# Reading a Nanobody Interface, Replacement by Replacement

The starting design is a 120-residue nanobody directed at an ASCH domain-containing protein from Actinomycetes. Every structure and outcome here reflects how a prediction model sees the interface, and none comes from a laboratory measurement.

Target sequence: MLIRPTELDALVSGDIDLAFRRWDRPRLRVGTRMRTKVGLVEVTEVETVPLRSITARDAHRAGAATRADLLGRLADHPERPVFRIGLRFAGADPRIALRQDAALTEDERSTLLARLDR

Starting nanobody, numbered sequentially along the chain: QVQLQESGGGLVQAGGSLRLSCAASGSIFNIVSTGWYRQAPGKQRELLASIYLDGSTDYADSVKDRFTISRDNAKNTVYLQINSLKPEDTAVYYCNSDKLSGLRGAEEYWGQGTQVTVSS

Predicted structure:
């Protein structure tokens, strides 16, 4: 998932906690933790909603300047239902840390940590 | 970007089975779901099965007792086992994967398809 840097900061702060998508099927489960550059982002909600239910506040929570801007982004594939996706920052990604550990011997790990601490 | 390649199709007698494969390559780190679809001549493409990042699955009612979706993460490959095949299962079978990209929209990827032909 490629989230712009300003969107990642807003997810960490909680200023953004929604996404809206036109999908022909659900593509995420509630509870899924997605890996990003800043850590894990957890899916807290996945549900279909009527387009008319989207408020200006929902648009701001989804990182859009206005409701009209968000609805413009949803104009493609009008035959597909609108999915409301709840998101929150869920901390560090332990799989990245574990993968780095599993790929290294103790000597290699110590050497790389010394180089990274600079 | 992601490349998807389907394989495993072919000609099979009614009642037979095939295992279709969807191998993913490229920037696959952030794939959140993969679905199998089919499209017969003159028909709309239909969703058959989905597998999610957490390993859970969904099936269309028309195939849920005959088809099984599964994933091998070490090979970056999603499979569709298709059993008890009928002539009406004849179609091109496609896999579709999605990366959730920010707040602007999804990145959908399709393979080129693999033909399944079921003879009576």
């Amino acid at each position: 998932m490629l989230i712009r840097p300003t969107e990642l900061d807003a997810l960490v702060s909680g200023d953004i906690d929604l996404a809206f998508r036109r999908w022909d099927r659900p593509r995420l489960r509630v509870g899924t933790r997605m890996r990003t550059k800043v850590g894990l982002v957890e899916v807290t909600e996945v549900e279909t909603v009527p387009l008319r239910s989207i408020t200006a506040r929902d648009a701001h929570r989804a990182g859009a300047a206005t409701r009209a801007d968000l609805l413009g982004r949803l104009a493609d594939h009008p035959e597909r239902p609108v999915f409301r996706i709840g998101l929150r920052f869920a901390g560090a990604d332990p799989r990245i840390a574990l993968r780095q550990d599993a790929a290294l011997t103790e000597d290699e790990r110590s050497t790389l940590l010394a180089r990274l601490d600079r | 970007q992601v490349q998807l390649q389907e394989s495993g199709g072919g000609l099979v007698q009614a009642g037979g089975s095939l295992r279709l494969s969807c191998a993913a390559s490229g920037s696959i780190f952030n794939i959140v779901s993969t679905g199998w679809y089919r499209q017969a001549p003159g028909k709309q493409r239909e969703l058959l099965a989905s597998i999610y990042l957490d390993g859970s699955t969904d099936y269309a009612d028309s195939v849920k007792d005959r088809f099984t979706i599964s994933r091998d993460n070490a090979k970056n490959t999603v499979y569709l086992q298709i059993n008890s095949l009928k002539p009406e299962d004849t179609a091109v079978y496609y896999c579709n994967s999605d990366k959730l990209s920010g707040l602007r929209g999804a990145e959908e990827y399709w393979g080129q398809g693999t033909q399944v032909t079921v003879s009576s």

The nanobody sits against an arginine-rich target loop running from Trp23 to Arg29. Its Ser33 (CDR1), Tyr37 (framework) and Asn96 (CDR3) hydrogen-bond to the target's Arg25, while Asp98 and Glu108 in CDR3 form salt bridges with the target's Arg27. In CDR2, Tyr52 lies along the same loop and Asp58 pairs with the target's Arg29. The middle of CDR3 reaches toward the target's N-terminal region.

## 1. Y52F and S101L

What happens when Y52F in CDR2 is combined with S101L in CDR3?

The pair is predicted to stabilize the complex, and this mutant becomes the working design. Phe52 gives up tyrosine's hydrogen bond to the backbone of the target's Pro26 but still covers Pro26 through Arg29, suggesting that the ring matters more than the hydroxyl. Leu101, like the serine before it, only grazes the target. These contacts do not clearly explain the gain.

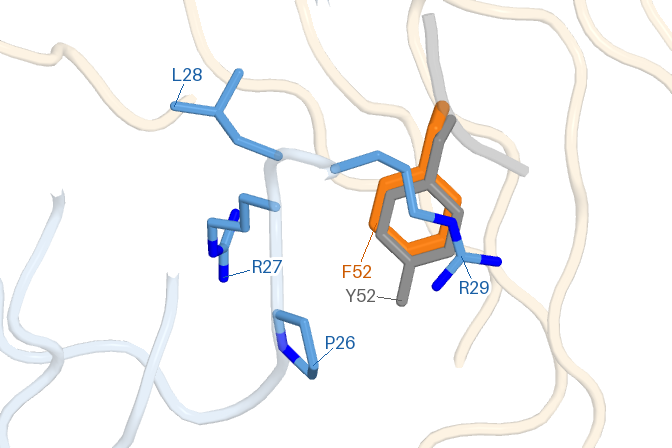
Y52F beside target residues Pro26 to Arg29, with the old side chain gray, the new one orange and the target's residues blue. Here and below, any dashes link polar atoms that lie close in one sampled model; only those that persist from model to model count as bonds in the text.

## 2. F52Y and G102L

How does the working design respond to F52Y together with G102L in CDR3?

The replacements are predicted to be harmless but bring no gain, so neither is kept. Tyr52 restores the hydrogen bond to the target's Pro26. Where Gly102 only skimmed the target's Glu7, leucine rests against Leu8 and Leu11. Both changes look chemically sensible, yet added contacts need not improve a design.

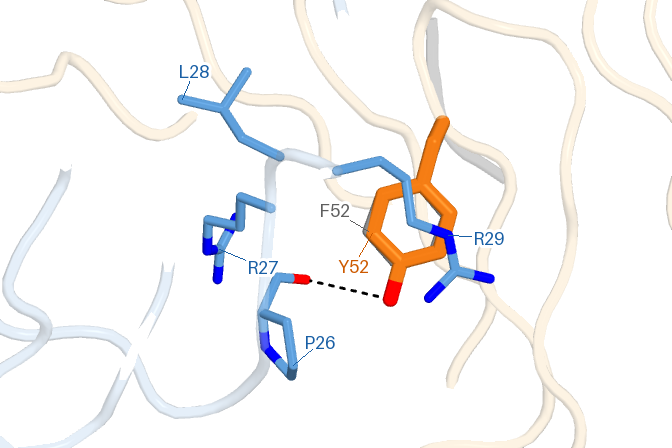
F52Y alongside the target's Pro26, Arg27, Leu28 and Arg29.

## 3. S33Q and E108Q

What follows from placing glutamine in both CDR1 and CDR3, through S33Q and E108Q?

The mutant underperforms badly in silico and is set aside. It cannot be placed reliably on the target, so its contacts are unknown. Ser33 had hydrogen-bonded to the target's Arg25, and Glu108 had formed salt bridges with Arg27 and Arg80. A longer side chain at 33 may crowd the loop, while a neutral amide at 108 cannot pair charges. Either could be responsible.

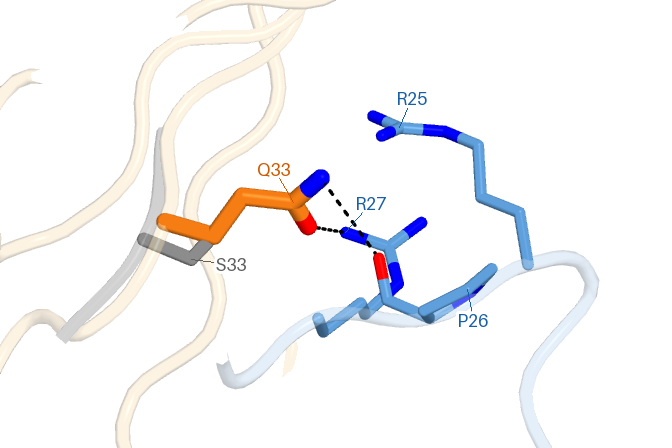
S33Q near the target's Arg25, Pro26 and Arg27.

## 4. N30Q, G35H and D98H

How do N30Q and G35H in CDR1 fare alongside D98H in CDR3?

The modelled interaction gets much weaker, and the working design stands. Gln30 loses asparagine's hydrogen bond to the backbone of the target's Arg35. Both histidines hydrogen-bond to the target's Arg27, but Asp98's salt bridge is gone. The binder's Ser33 and Tyr37 also release the target's Arg25, suggesting that the new bonds are a poor trade for the original network.

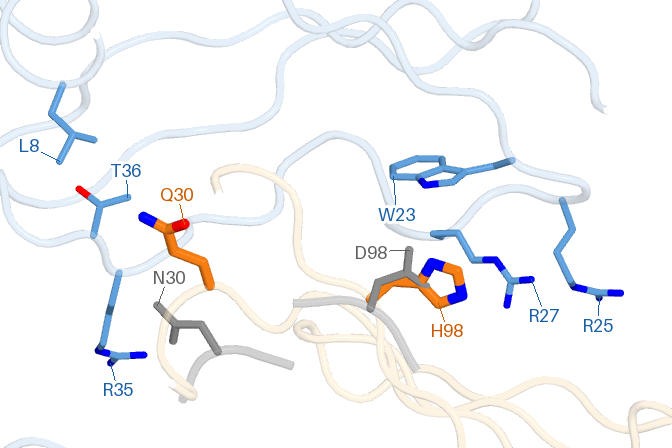
D98H and N30Q, with target residues including Trp23, Arg25, Arg27 and Arg35.

## 5. V32I and G102L

What does G102L do when its partner is V32I in CDR1?

This mutant outperforms the working design in silico and takes its place. Val32 touched the target's Leu28, and the slightly longer isoleucine also reaches Trp23 and Arg27. Leu102 now meets the target's Leu11 and Leu87, a good nonpolar match. Since G102L gave no gain alongside F52Y, Ile32 is a plausible contributor, though it is never tested alone.

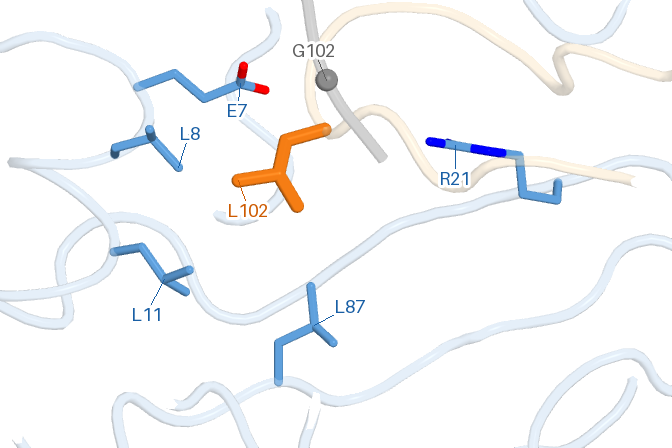
G102L near the target's Leu8, Leu11 and Leu87, with the old binder overlaid on the new pose.

## 6. T34N, L103I and E108D

What comes of T34N in CDR1 with L103I and E108D in CDR3?

Together they are predicted to destabilize the complex severely, and none is retained. Asn34 stays at the fringe of the target's Arg25, Ile103 keeps leucine's contacts with Glu7 and Arg73, and Asp108 preserves the salt bridges to Arg27 and Arg80. The binder's Asn96 loses a backbone hydrogen bond to the target's Arg25, but such modest shifts hardly explain so large a drop.

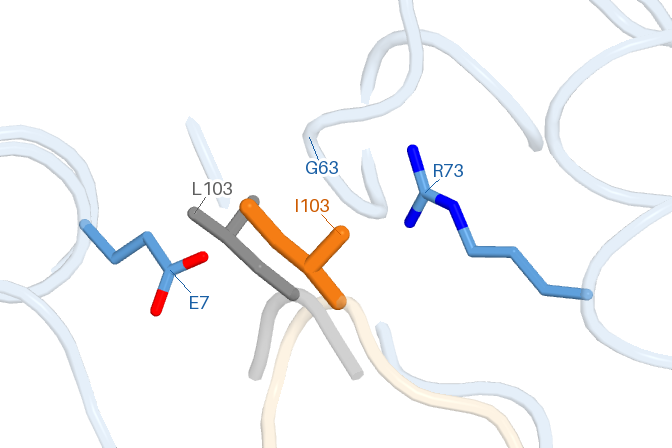
L103I with the target's Glu7, Gly63 and Arg73.

## 7. F29L, L53I and A106V

What is the effect of a nonpolar replacement in each CDR: F29L, L53I and A106V?

The modelled interaction stays about as strong, so the working design is unchanged. Leu29 loses phenylalanine's contact with the target's Arg35, Ile53 draws back from Thr32 and Met34, and Val106 finds no lasting partner where alanine had only marginal ones. Meanwhile the binder's Leu100 and Glu107 gain contact with the target's Arg21. The lost contacts may be dispensable, or these gains may offset them.

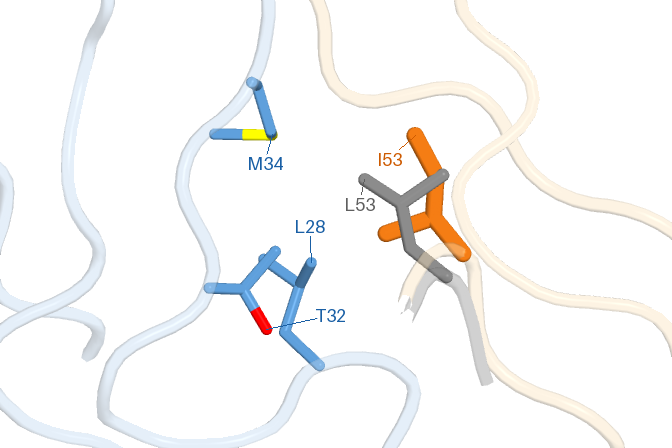
L53I beside the target's Leu28, Thr32 and Met34.

## 8. T34Q, R104T and E108W

How does the complex respond to T34Q in CDR1 plus R104T and E108W in CDR3?

This combination is predicted to be very harmful and is dropped. Trp108 lies against the target's Trp23, Arg27 and Arg80 but cannot reproduce glutamate's salt bridges. Thr104 touches the target's Arg73, whereas Arg104 had bonded through its backbone to Arg21. Gln34 remains peripheral, and the binder's Asn96 lets go of the target's Arg25. Losing the acid is a likely cost, although the replacements cannot be separated.

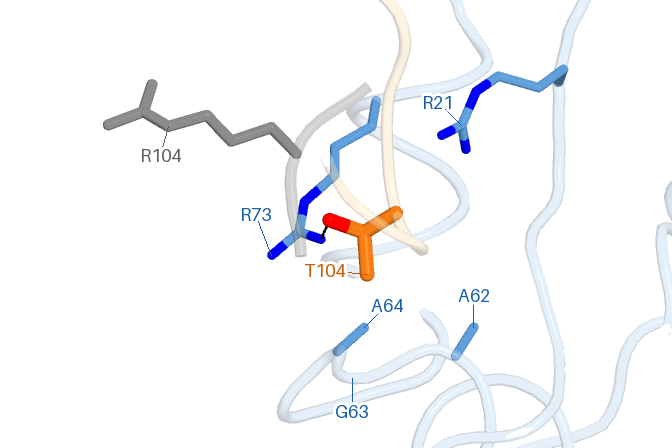
R104T among the target's Arg21, Ala62, Ala64 and Arg73, with the old binder superimposed on the new pose.

## 9. F29M, I32F and G35S

What if CDR1 alone is altered, by F29M, I32F and G35S?

In silico, the mutant underperforms by a wide margin and goes no further. Met29 touches the target's Thr36 instead of Arg35, and Phe32 adds Met34 to isoleucine's partners. Ser35 hydrogen-bonds to the target's Arg25, but the binder's Ser33 loses its own bond to that residue, and Phe52 leaves the target's Leu28. Extra bulk at 32 or 35 may unsettle these neighbors.

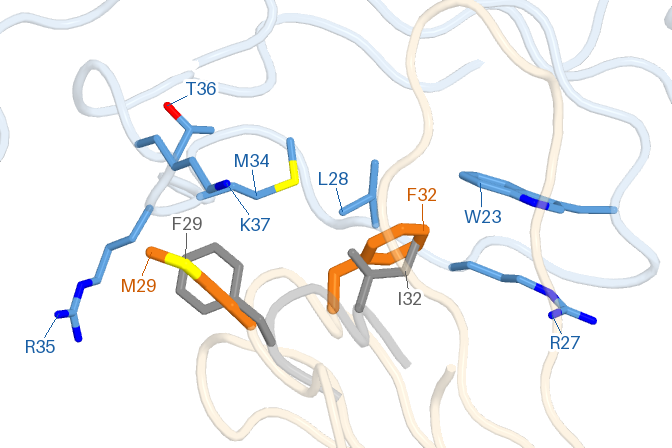
I32F and F29M, with target residues including Trp23, Leu28, Met34, Arg35 and Thr36.

## 10. S50Y and A106M

How do two larger side chains, S50Y in CDR2 and A106M in CDR3, affect the design?

They are predicted to destabilize the complex greatly and are not adopted. Ser50 sat at the edge of the target's Arg25, whereas tyrosine reaches Arg27 and hydrogen-bonds to it. Met106 leans on the target's Trp23, which alanine only brushed. However, the binder's Ser33 and Tyr37 both lose their bonds to the target's Arg25, so the new ring may intrude on space that arginine needs.

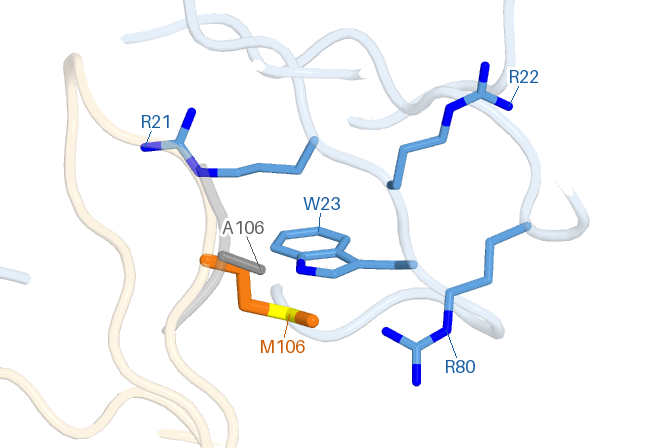
A106M near the target's Arg21, Arg22, Trp23 and Arg80.

## 11. S33K, S50R and L103F

What results from S33K in CDR1, S50R in CDR2 and L103F in CDR3?

The modelled interaction becomes far weaker, leaving the working design in place. No dependable binding arrangement emerges, so any explanation rests on the old contacts. Both serines lay near the target's Arg25, where long, positive side chains would be expected to bring crowding and repulsion. Phenylalanine also adds bulk where Leu103 met the target's Glu7.

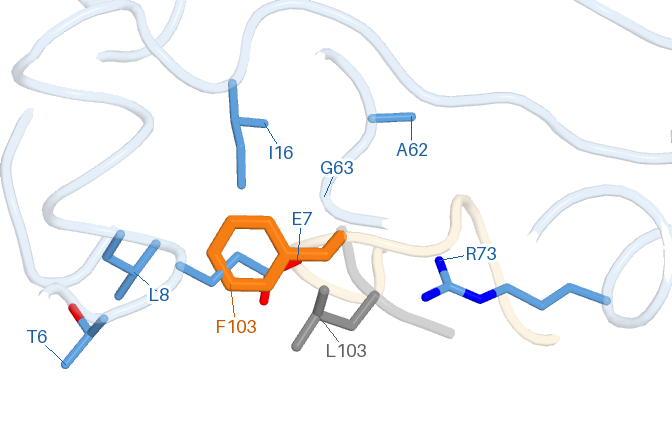
L103F near the target's Glu7, Ile16 and Arg73, with the mutant overlaid on the earlier design's pose.

## 12. T34W and L103P

What happens with T34W in CDR1 and L103P in CDR3?

The pair is predicted to be harmless, with no real advantage, and is not carried forward. Threonine was only on the margin of the target's Arg25, and Trp34 bonds to it through its backbone. Pro103 keeps contact with the target's Glu7, adds Ile16, and shifts its backbone hydrogen bond from Arg73 to Arg21. Tolerance of tryptophan argues against size alone as the trouble in the earlier mutants involving position 34.

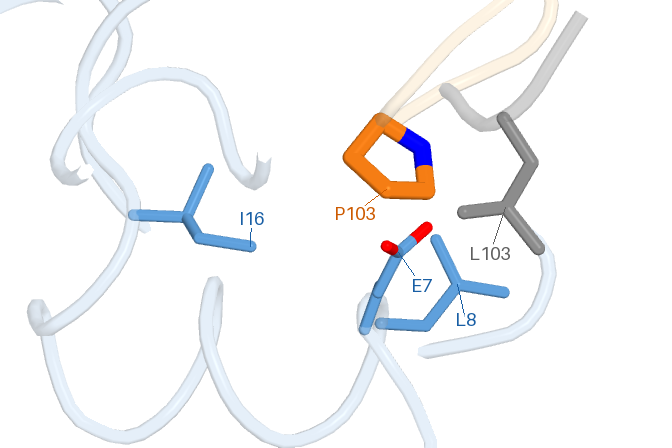
L103P beside the target's Glu7, Leu8 and Ile16, with the old binder placed on the new pose.

## 13. G35I and F52M

How does G35I in CDR1 perform together with F52M in CDR2?

This mutant falls far short of the working design in silico and is discarded. Met52 misses the target's Pro26, which the aromatic ring covered. Ile35 presses against the target's Arg25 and Arg27, while the binder's Ser33 and Tyr37 lose their bonds to Arg25. Each mutant replacing Gly35 breaks that Ser33 bond, suggesting that glycine leaves useful room.

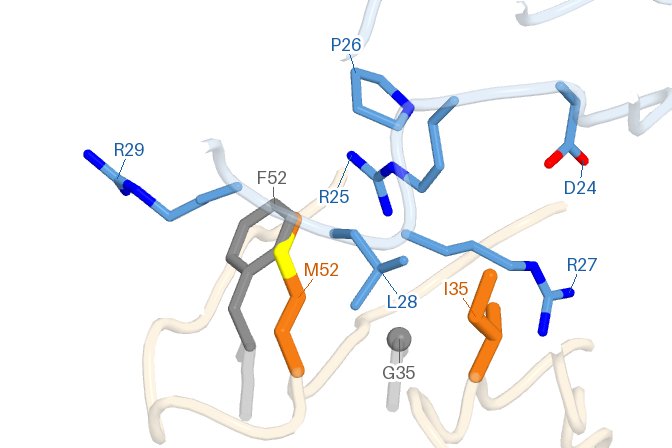
F52M and G35I along the target loop from Asp24 to Arg29.

## 14. F52I and E108D

What is the outcome of pairing F52I with E108D?

The replacements are predicted to be strongly harmful, and both are left behind. Asp108 maintains the salt bridges to the target's Arg27 and Arg80. Ile52, like methionine, fails to reach the target's Pro26, and the binder's Asp54 and Asp58 lose hold of Arg29. A flat ring at 52 probably helps seat CDR2 along this loop.

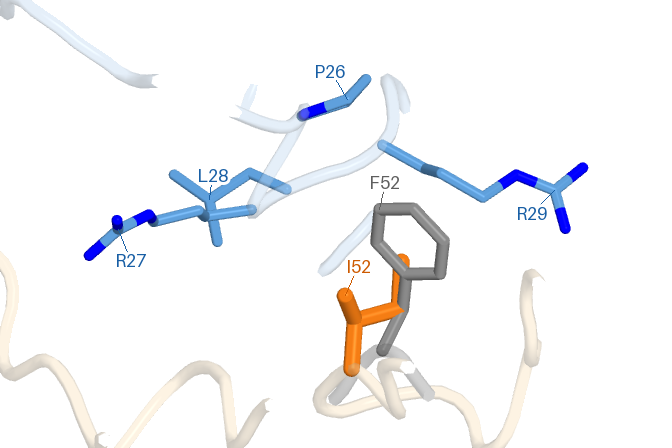
F52I next to the target's Pro26, Arg27, Leu28 and Arg29.

## 15. F52Y, R104I and E108D

What do F52Y and E108D yield when joined by R104I in CDR3?

The modelled interaction gets stronger, making this mutant the working design. Arg104 offered a backbone hydrogen bond to the target's Arg21. Isoleucine instead nestles among Ala62, Leu70, Arg73 and Leu74, a largely nonpolar helical patch, and removes a positive charge near an arginine-rich surface. Tyr52 regains its bond to the target's Pro26, Asp108 keeps its salt bridges, and Asp98 gains one with the target's Arg21. Ile104 is an appealing explanation, but its share is not isolated. Aspartate at 108 evidently can work, despite appearing in earlier setbacks.

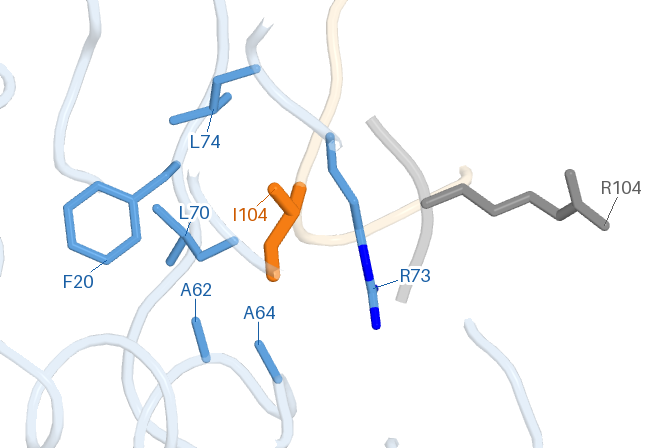
R104I among the target's Ala62, Leu70, Arg73 and Leu74, with the old binder overlaid on the new pose.

## 16. L102W and L103Y

What follows when neighboring CDR3 leucines become aromatic, through L102W and L103Y?

The pair is predicted to destabilize the complex sharply, so the leucines stay. In the working design, Leu102 bonds through its backbone to the target's Arg21, while Leu103 fits against Ile3, Glu7, Ile16 and Ala19 and makes a backbone hydrogen bond with Phe20. Trp102 finds nonpolar partners in the target's Leu8, Leu11 and Leu87, but Tyr103 makes only glancing contact, and those backbone bonds disappear. The rings may be too bulky for CDR3 to lie close.

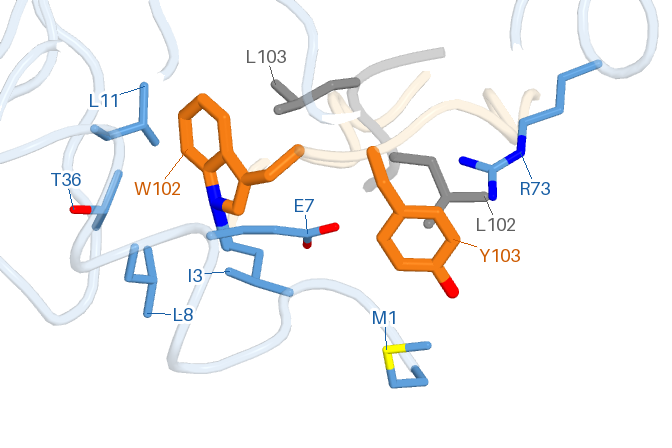
L103Y and L102W, with target residues including Ile3, Glu7, Leu8 and Leu11.

## What this target wants from a binder

The best design overall is mutant 15, which far outperforms the start in silico and has a confidently predicted interface. It carries V32I, S101L, G102L, R104I and E108D, with the original tyrosine back at 52.

Final sequence: QVQLQESGGGLVQAGGSLRLSCAASGSIFNIISTGWYRQAPGKQRELLASIYLDGSTDYADSVKDRFTISRDNAKNTVYLQINSLKPEDTAVYYCNSDKLLLLIGAEDYWGQGTQVTVSS

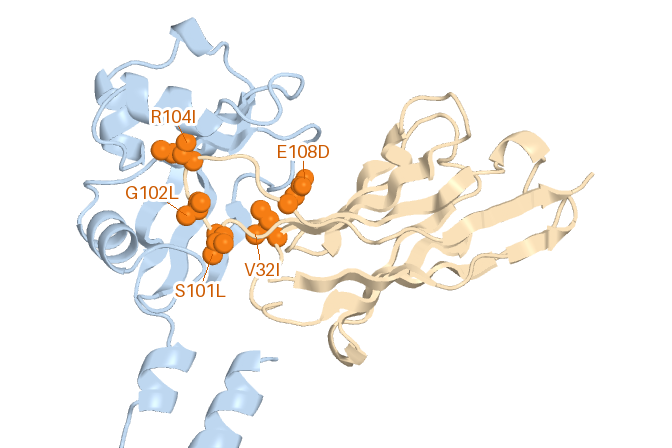
The final complex, with the target pale blue, the binder pale orange and side chains that differ from the start as orange spheres.

The predictions favor a binder that preserves the polar network around the target's arginine-rich loop. That means Ser33, Tyr37 and Asn96 for the target's Arg25, acids at 98 and 108 for Arg27 and its neighbors Arg21 and Arg80, and Asp58 for Arg29. An aromatic ring at binder position 52, either tyrosine or phenylalanine, suits the target's Pro26 through Arg29.

Around that core, they favor medium-sized aliphatic side chains: Ile32 against the target's Trp23 and Leu28, leucines at 101 to 103, and Ile104 on the helical patch. This arrangement accompanies backbone bonding between CDR3 and the target strand from Phe20 to Arg22.

Because the replacements come in groups, the cautions are inferences. The predictions argue against enlarging binder positions 33, 35 or 50, adding positive charge near the target's arginines, removing the acids at 98 or 108, losing the ring at 52, or placing an aromatic side chain at 103.